# Antibody substitutions against a DUF2867 protein

The target, a DUF2867 domain-containing protein from a candidate division NC10 bacterium, possibly just one domain of it: MPGGGRIDPADHLRRPWRVHALAAAERLALHDVWEVATPLAPGVTLAAWLEAFRGEPRSLASRALFGVRAALGRVLRLDPGSAGFVAAYQEPDEQLFRIANRTVTAFLHVSVADRRPRLAVYVRPKGRLGRAYMQLIEPFRRWVVYPAMLAAGGRAAVRLNRDHPSPRPLP

The starting antibody Fv: VH: EVQLLESGGGLVQPGGSLRLSCAASGFTFEDYDMAWVRQAPGKGLEWVSLLESGDDEIYYADSVKGRFTISRDNSKNTLFLQMNRLRVEDTAVYFCVRKVPQFGNPFDLWGRGTLVTVSS VL: DIQMTQSPSTLSASVGDRVTMTCRASQTVYLFLAWYQQKPGKAPKLLIYQASSLQSGIPSRFSGSGSGTEFTLTISSLQPDDVATYYCQQGLLPYTFGLGTKVEIK

A model of the two together, with the target as the first chain:
Amino acid sequence: MPGGGRIDPADHLRRPWRVHALAAAERLALHDVWEVATPLAPGVTLAAWLEAFRGEPRSLASRALFGVRAALGRVLRLDPGSAGFVAAYQEPDEQLFRIANRTVTAFLHVSVADRRPRLAVYVRPKGRLGRAYMQLIEPFRRWVVYPAMLAAGGRAAVRLNRDHPSPRPLP
Amino acid sequence: EVQLLESGGGLVQPGGSLRLSCAASGFTFEDYDMAWVRQAPGKGLEWVSLLESGDDEIYYADSVKGRFTISRDNSKNTLFLQMNRLRVEDTAVYFCVRKVPQFGNPFDLWGRGTLVTVSS
Amino acid sequence: DIQMTQSPSTLSASVGDRVTMTCRASQTVYLFLAWYQQKPGKAPKLLIYQASSLQSGIPSRFSGSGSGTEFTLTISSLQPDDVATYYCQQGLLPYTFGLGTKVEIK
């Protein structure tokens, strides 16, 4: 995948991330980890990358699919699901965002490992409704959401790296 | 109007039982975590129990575990606290509180409280 | 359990003064810190959540700051309506509160 790919969750779990204690407290399981292929140049911070990532345009197909997902959630009487992630902490090499509603408790863990940004999703579906909702949206997440996010994350990294060139050009 | 109204407090002897009720109105009751917080006369605040939205998990303070039971009836928008084997130390005003279902979010709506007095 | 230590226990100041009170946690609570105001005979009222976010309907003279283990509530210009006891609360289970800071006017 040109923007990046899925990472073995065991690699993420072996790292001493702050998220582990909070995920255990809320009984969230690590669902998947995605890594941007482009490493950040020295001097490019996770905070800068995340800001640039949020500003990246999305494809028309991706925007339409998010609209369909939101409408489907309303029809099936699910909570709005995507109502604002709230920051739990913001450290130089990891930030944690969380959301909880009637159907799910979730963390979005944003980190940098070996200069590459990562997006890790921790989830606890609530009851039968929450489990059904997670199954319903799984193909959408796998085939549309994460590939688009990795591509946007890669574009953000490339753009920021151009603004922070290395002092020693490589041969 | 968004509000919580407790009832069921009163005087009870040590070892007795009491059931508190909390009527919720003005919001979608089942979307929120609900909890009980108590305040002994002239003292600070102590969290008692939490009931998460979505039926998923119940938590108790160690001081009440095994004696108190939190529950709710979504059809009546009512939260309950069954208190058994009451002790003098349980004497307090008991507040029904609402919490948004995000971990670490505060109690954003409080009832007026109901007084429970445990004395011989 | 995470112990919450508030200081001072009592604070006396004049109308218009800037007042500051602190809350210290025995271990990190990240940003999960709330401040409540309680007047005698009333239920507590939420002022600040997530350390620094002002609750809707609360006057802008109230502000919060801090993260980790040390947090501060500030009233930029004390008003007679601000006479109350102020509690901090950490948001990791089991939830715990500070013992309160009582604010009085001279």

The target site spans helices (R18, L22, A25, E26, R128, R131), strands (V86 to Y89, R98, A100, T105, R124) and loops (R27, D79, R102, K126, G127). Antibody positions carry a VH or VL label and are numbered sequentially along each chain; unlabeled residues belong to the target.

All structures here are models, and every effect on binding is an estimate that no experiment has checked. Each round is compared with the baseline, the best design so far. The first baseline is the starting Fv, which has no reliable placement on the target.

## 1. What do VH D31Y and VH G54M do?

These substitutions put tyrosine in place of an acid in CDR-H1 and methionine in place of glycine in CDR-H2. Neither old residue has known contacts. Predicted binding is reduced, and the baseline stays. The variant's placement is also uncertain, so contacts offer no explanation.

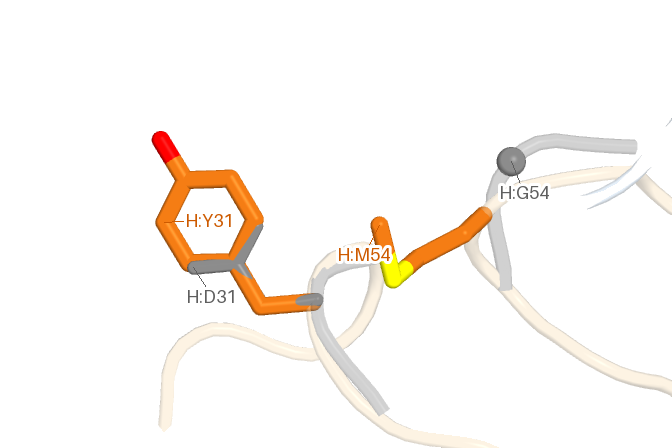
VH D31Y and VH G54M with the old binder overlaid on the new pose, old side chains gray and new ones orange; target residues, blue in these close-ups, are too distant to appear. Dashes in these pictures mark polar contacts in a single prediction; the text counts only contacts that most of the models share.

## 2. How does the Fv fare with VH F103Y and VH N105M?

In CDR-H3, a ring gains a hydroxyl and a polar amide becomes a greasy chain, both at positions without established partners. The variant is expected to be a weaker binder and is dropped. It finds no dependable pose, and neither substitution can be blamed individually.

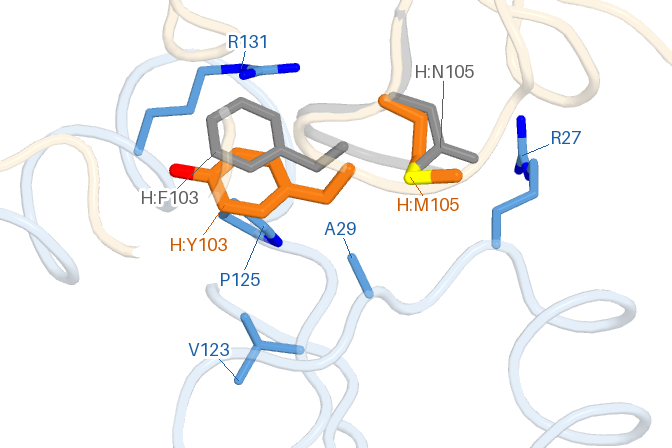
VH F103Y and VH N105M near target R27, V123, P125 and R131, with the old binder overlaid on the new pose.

## 3. What does VL G91A change?

This adds a methyl group to a CDR-L3 glycine whose contacts are unknown. The substitution is predicted to be harmful here and is not kept. Alanine restricts the backbone more than glycine does, but the unsettled model cannot show whether that matters.

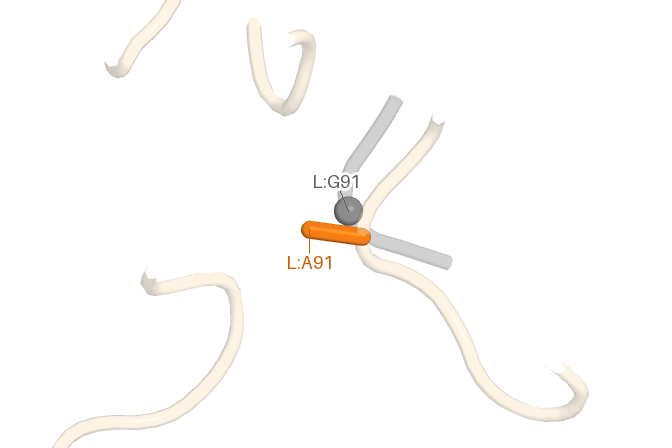
VL G91A, with no target residue close enough to draw.

## 4. What happens with VH E52Q?

Glutamine keeps the shape of this CDR-H2 glutamate, which has no assigned partner, but removes its charge. Predicted binding falls, so the glutamate stays. Docking remains ambiguous, though losing an acid could plausibly cost attraction to such an arginine-rich site.

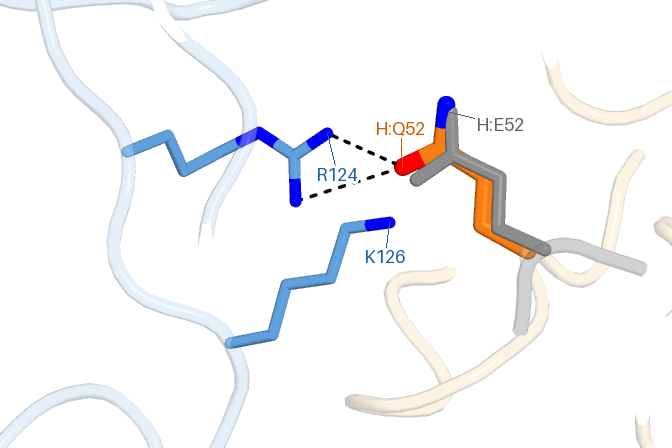
VH E52Q near target R124 and K126.

## 5. What comes of VH D31K and VH F103T?

One substitution reverses a CDR-H1 charge, and the other trades a CDR-H3 ring for a small polar group. What the old residues touch is unresolved. The pair is predicted to be harmful and is set aside. A basic site might repel lysine, but no firm pose supports that idea or separates the effects.

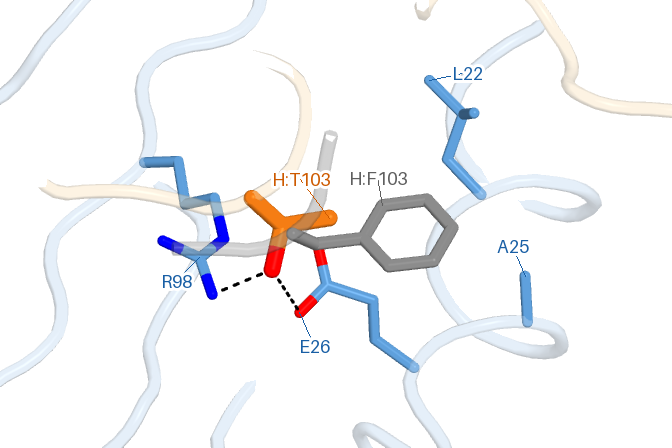
VH F103T near target L22, A25, E26 and R98.

## 6. What is the effect of VL Y30T?

Threonine replaces a CDR-L1 tyrosine with no defined contacts, retaining a hydroxyl but removing the ring. A weaker binder is expected, and the tyrosine remains. The pose is still doubtful, so lost packing surface is only a possible cause.

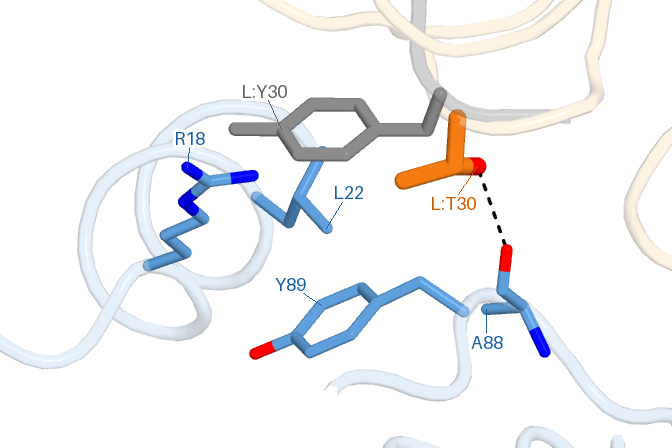
VL Y30T near target R18, L22, A88 and Y89.

## 7. Where do VH N105L and VL L31G lead?

CDR-H3 gains a leucine while CDR-L1 loses one, and neither original residue has a known partner. Predicted binding is reduced, leaving the baseline in place. With no trustworthy complex, the lost amide and the lost leucine are both suspects.

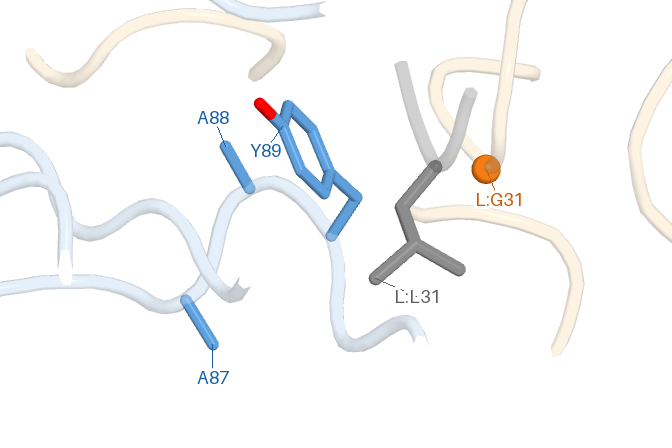
VL L31G near target A87, A88 and Y89.

## 8. What do VH D31Y and VH F103W do together?

Tyrosine again replaces the CDR-H1 acid, now alongside a larger CDR-H3 ring; the old contacts remain undetermined. This variant is expected to bind more weakly and is discarded. Added aromatic surface does not settle the pose. Every variant lacking VH D31 has lost ground, but always with a second substitution present.

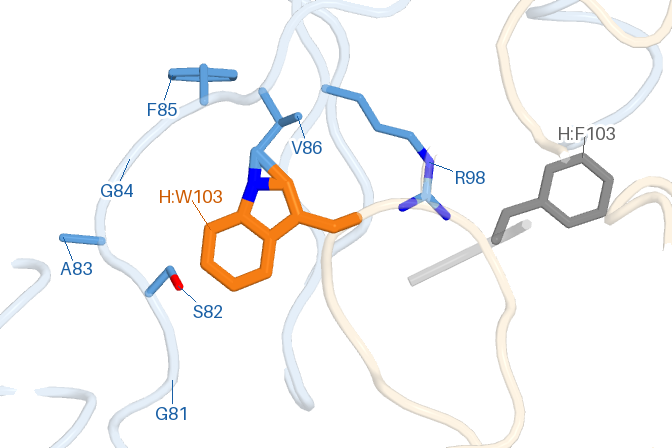
VH F103W near target G81 to V86 and R98, with the old binder overlaid on the new pose.

## 9. How do VL F32L and VL Q50Y play out?

A ring leaves CDR-L1 and another enters CDR-L2, at positions with no established contacts. The combination is predicted to be harmful, so it goes no further. The model is too uncertain to say why.

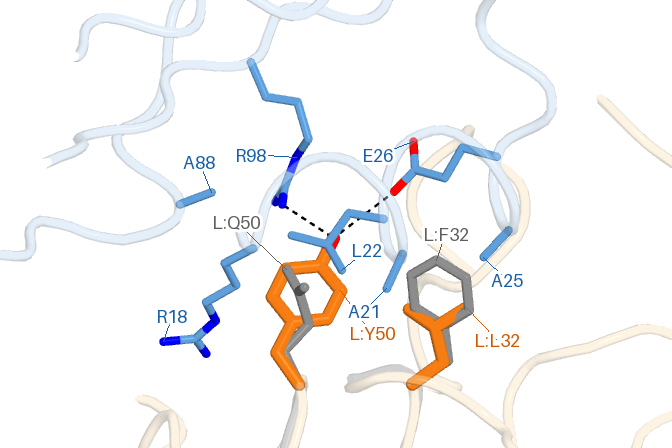
VL F32L and VL Q50Y near target L22, E26, A88 and R98, with the old binder overlaid on the new pose.

## 10. What follows from VH D56V?

A branched hydrophobic residue replaces a CDR-H2 aspartate whose partners are unknown. Predicted binding declines, and the aspartate is retained. No clear pose emerges, although, as in round 4, removing negative charge may suit this site poorly.

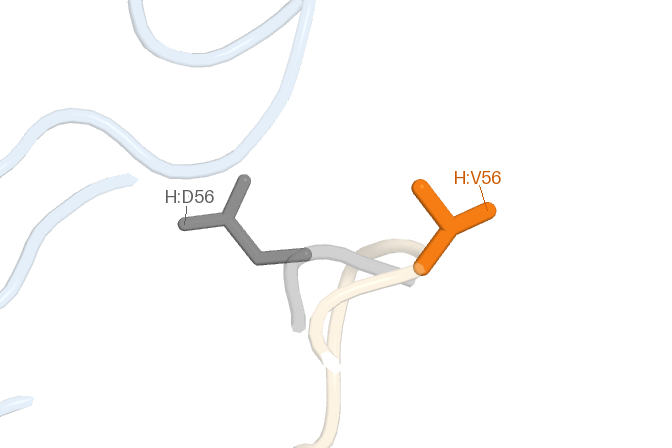
VH D56V with the old binder overlaid on the new pose and no target residue close enough to draw.

## 11. What about VH S53A and VH Y59V?

Both CDR-H2 substitutions remove a hydroxyl, and the second also removes a ring. Neither old side chain has assigned contacts. The result is expected to be a weaker binder and is not adopted. Lost hydrogen bonding could contribute, but the placement is too tentative to tell.

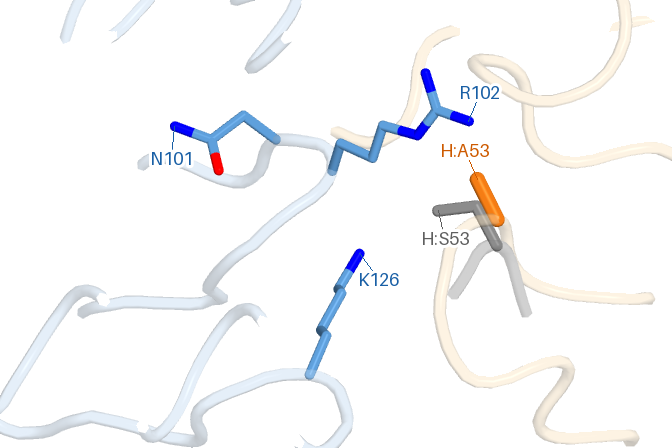
VH S53A near target N101, R102 and K126.

## 12. What do VH I58T and VH P101D bring?

A CDR-H2 isoleucine becomes polar, and a CDR-H3 proline becomes an acid. Neither old residue has known contacts. Predicted binding is improved, and the pair enters the baseline.

The Fv now takes a credible pose. VH D101 forms salt bridges with R98 and K126, a backbone hydrogen bond with R98 and a hydrogen bond with T105. It also rests against A100, though the like-charged E26 is close. VH T58 makes no consistent target contact. An acid between basic residues is the likelier source of the gain, perhaps aided by releasing proline's backbone constraint, but neither substitution is tested alone.

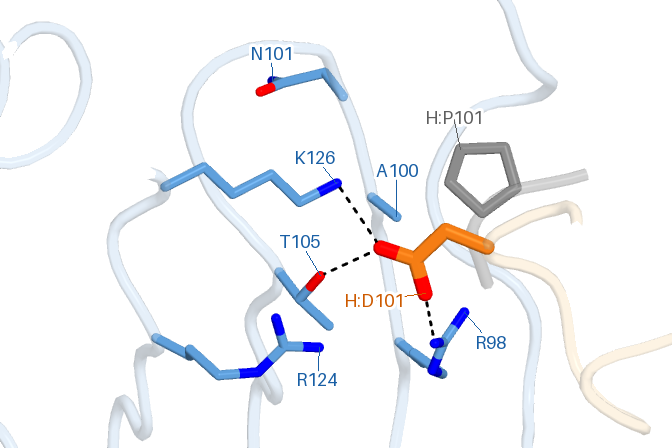
VH P101D among target R98, A100, T105, R124 and K126.

## 13. How does the complex respond to VH F103S and VL F32L?

In the baseline, VH F103 lies against A88 and R98, while VL F32 leans on the helix at L22 and E26. Both rings give way to smaller side chains. Predicted binding is sharply reduced, and both phenylalanines stay. The well-defined pose disappears, suggesting that at least one ring supplies packing that its replacement cannot.

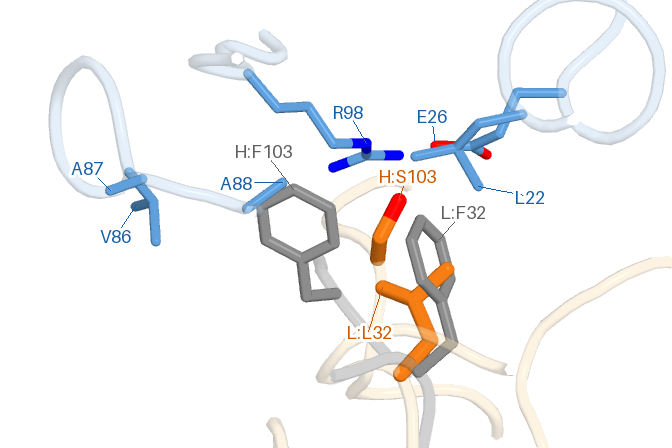
VH F103S and VL F32L near target L22, E26, A88 and R98, with the variant overlaid on the earlier design's pose.

## 14. What does VH F103Y do alone?

The ring that touches A88 and R98 gains a hydroxyl. The substitution is predicted to be helpful and joins the baseline.

VH Y103 sits against V86 instead. Nearby, VH Q102 gains a hydrogen bond to the G84 backbone and contact with I99, while VL Q50 hydrogen-bonds to the A87 backbone. The benefit may therefore come from a small reseating of the loops. The same tyrosine appears in the unfavorable round 2, but there it comes with VH N105M and without the round 12 substitutions.

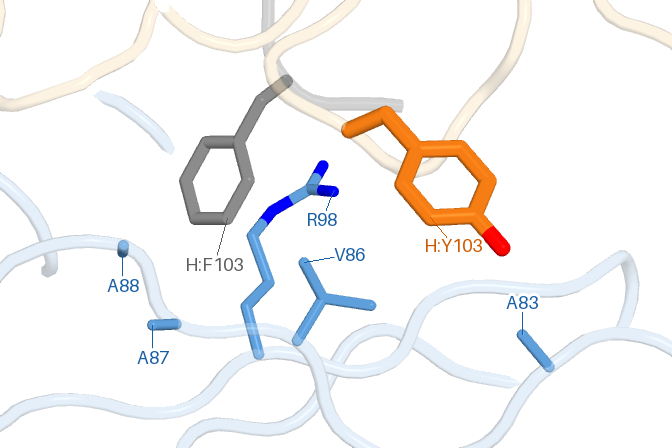
VH F103Y near target A83, V86, A87, A88 and R98.

## 15. What results from VL L33F and VL G91A?

These enlarge residues in CDR-L1 and CDR-L3, neither of which keeps contact with the target. The variant is expected to be a stronger binder and becomes the baseline.

The new side chains also stay off the target, but contacts shift elsewhere. VH N105 gains a hydrogen bond to E26, and VH Q102 settles against A100 while giving up its bond to G84. VH D101 loses its R98 salt bridge and its contact with A100. The effect is probably indirect, through packing that positions the loops. Since VL G91A alone is unfavorable in round 3, any benefit from it seems to depend on VL F33 or the intervening substitutions.

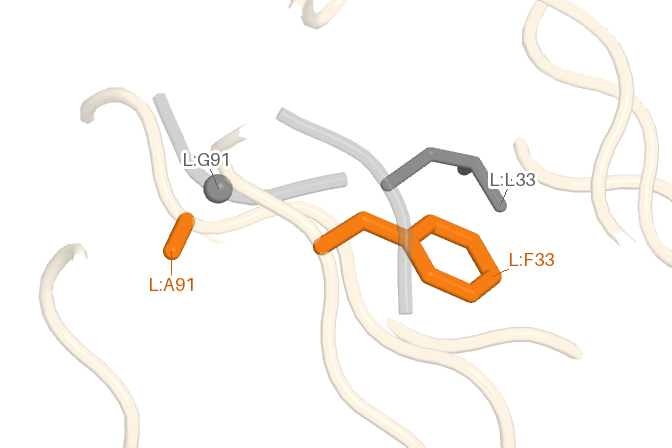
VL L33F and VL G91A, with no target residue close enough to draw.

## 16. What happens with VH Y59M and VL F32H?

VH Y59 both hydrogen-bonds to R27 and lies against it, while VL F32 touches L22, E26 and R98. Methionine and histidine take their places. The pair is predicted to be very harmful and is rejected.

VH M59 only grazes R27. VL H32 touches and hydrogen-bonds to E26 but loses L22 and R98. One new polar bond apparently cannot repay the lost tyrosine bond and aromatic packing, though each substitution's share is unknown.

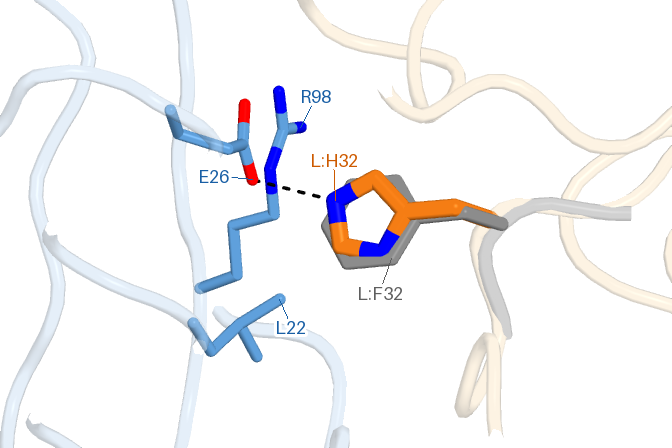
VL F32H near target L22, E26 and R98.

## Which design is best overall?

The round 15 design leads, carrying VH I58T, VH P101D, VH F103Y, VL L33F and VL G91A. Its predicted binding is far better than the start's, although its modeled interface is only moderately certain.

Its sequence: VH: EVQLLESGGGLVQPGGSLRLSCAASGFTFEDYDMAWVRQAPGKGLEWVSLLESGDDETYYADSVKGRFTISRDNSKNTLFLQMNRLRVEDTAVYFCVRKVDQYGNPFDLWGRGTLVTVSS VL: DIQMTQSPSTLSASVGDRVTMTCRASQTVYLFFAWYQQKPGKAPKLLIYQASSLQSGIPSRFSGSGSGTEFTLTISSLQPDDVATYYCQQALLPYTFGLGTKVEIK

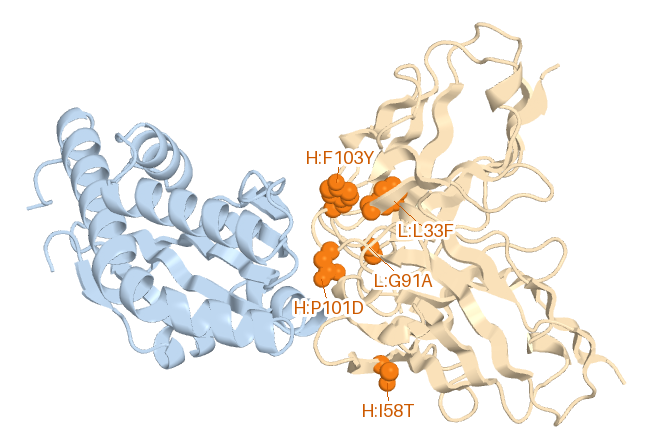
The whole final complex, with the target pale blue, the binder pale orange and side chains that differ from the start as orange spheres.

## What does this target want from a binder?

The predictions favor acids facing the target's basic residues. In the final model, VH D31 pairs with R102, VH E52 with R27 and R124, and VH D55 with R131. VH D101 pairs with K126 and keeps a backbone hydrogen bond involving R98. Neutral polar groups complete this side: VH Y59 bonds to and lies along R27, VH N105 bonds to E26, and VH Q102 covers A100.

The light chain supplies aromatic and hydrophobic packing. VL Y30, VL F32 and VL L92 gather around L22, with VL Y30 also reaching Y89, VL F32 reaching E26 and R98, and VL L31 covering A88. Once the pose is established, tyrosine is favored over phenylalanine at VH 103, although it is not among the final model's main contacts. Behind the interface, VL F33 and VL A91 are favored as a pair.

The predictions argue against removing the CDR-H1 and CDR-H2 acids, making VH N105 hydrophobic, or shrinking the rings at VL 30, VL 32, VH 59 and VH 103. Of these warnings, only VH E52Q, VH D56V and VL Y30T are tested singly, all without a reliable pose, so each deserves rechecking in the design where it will be used.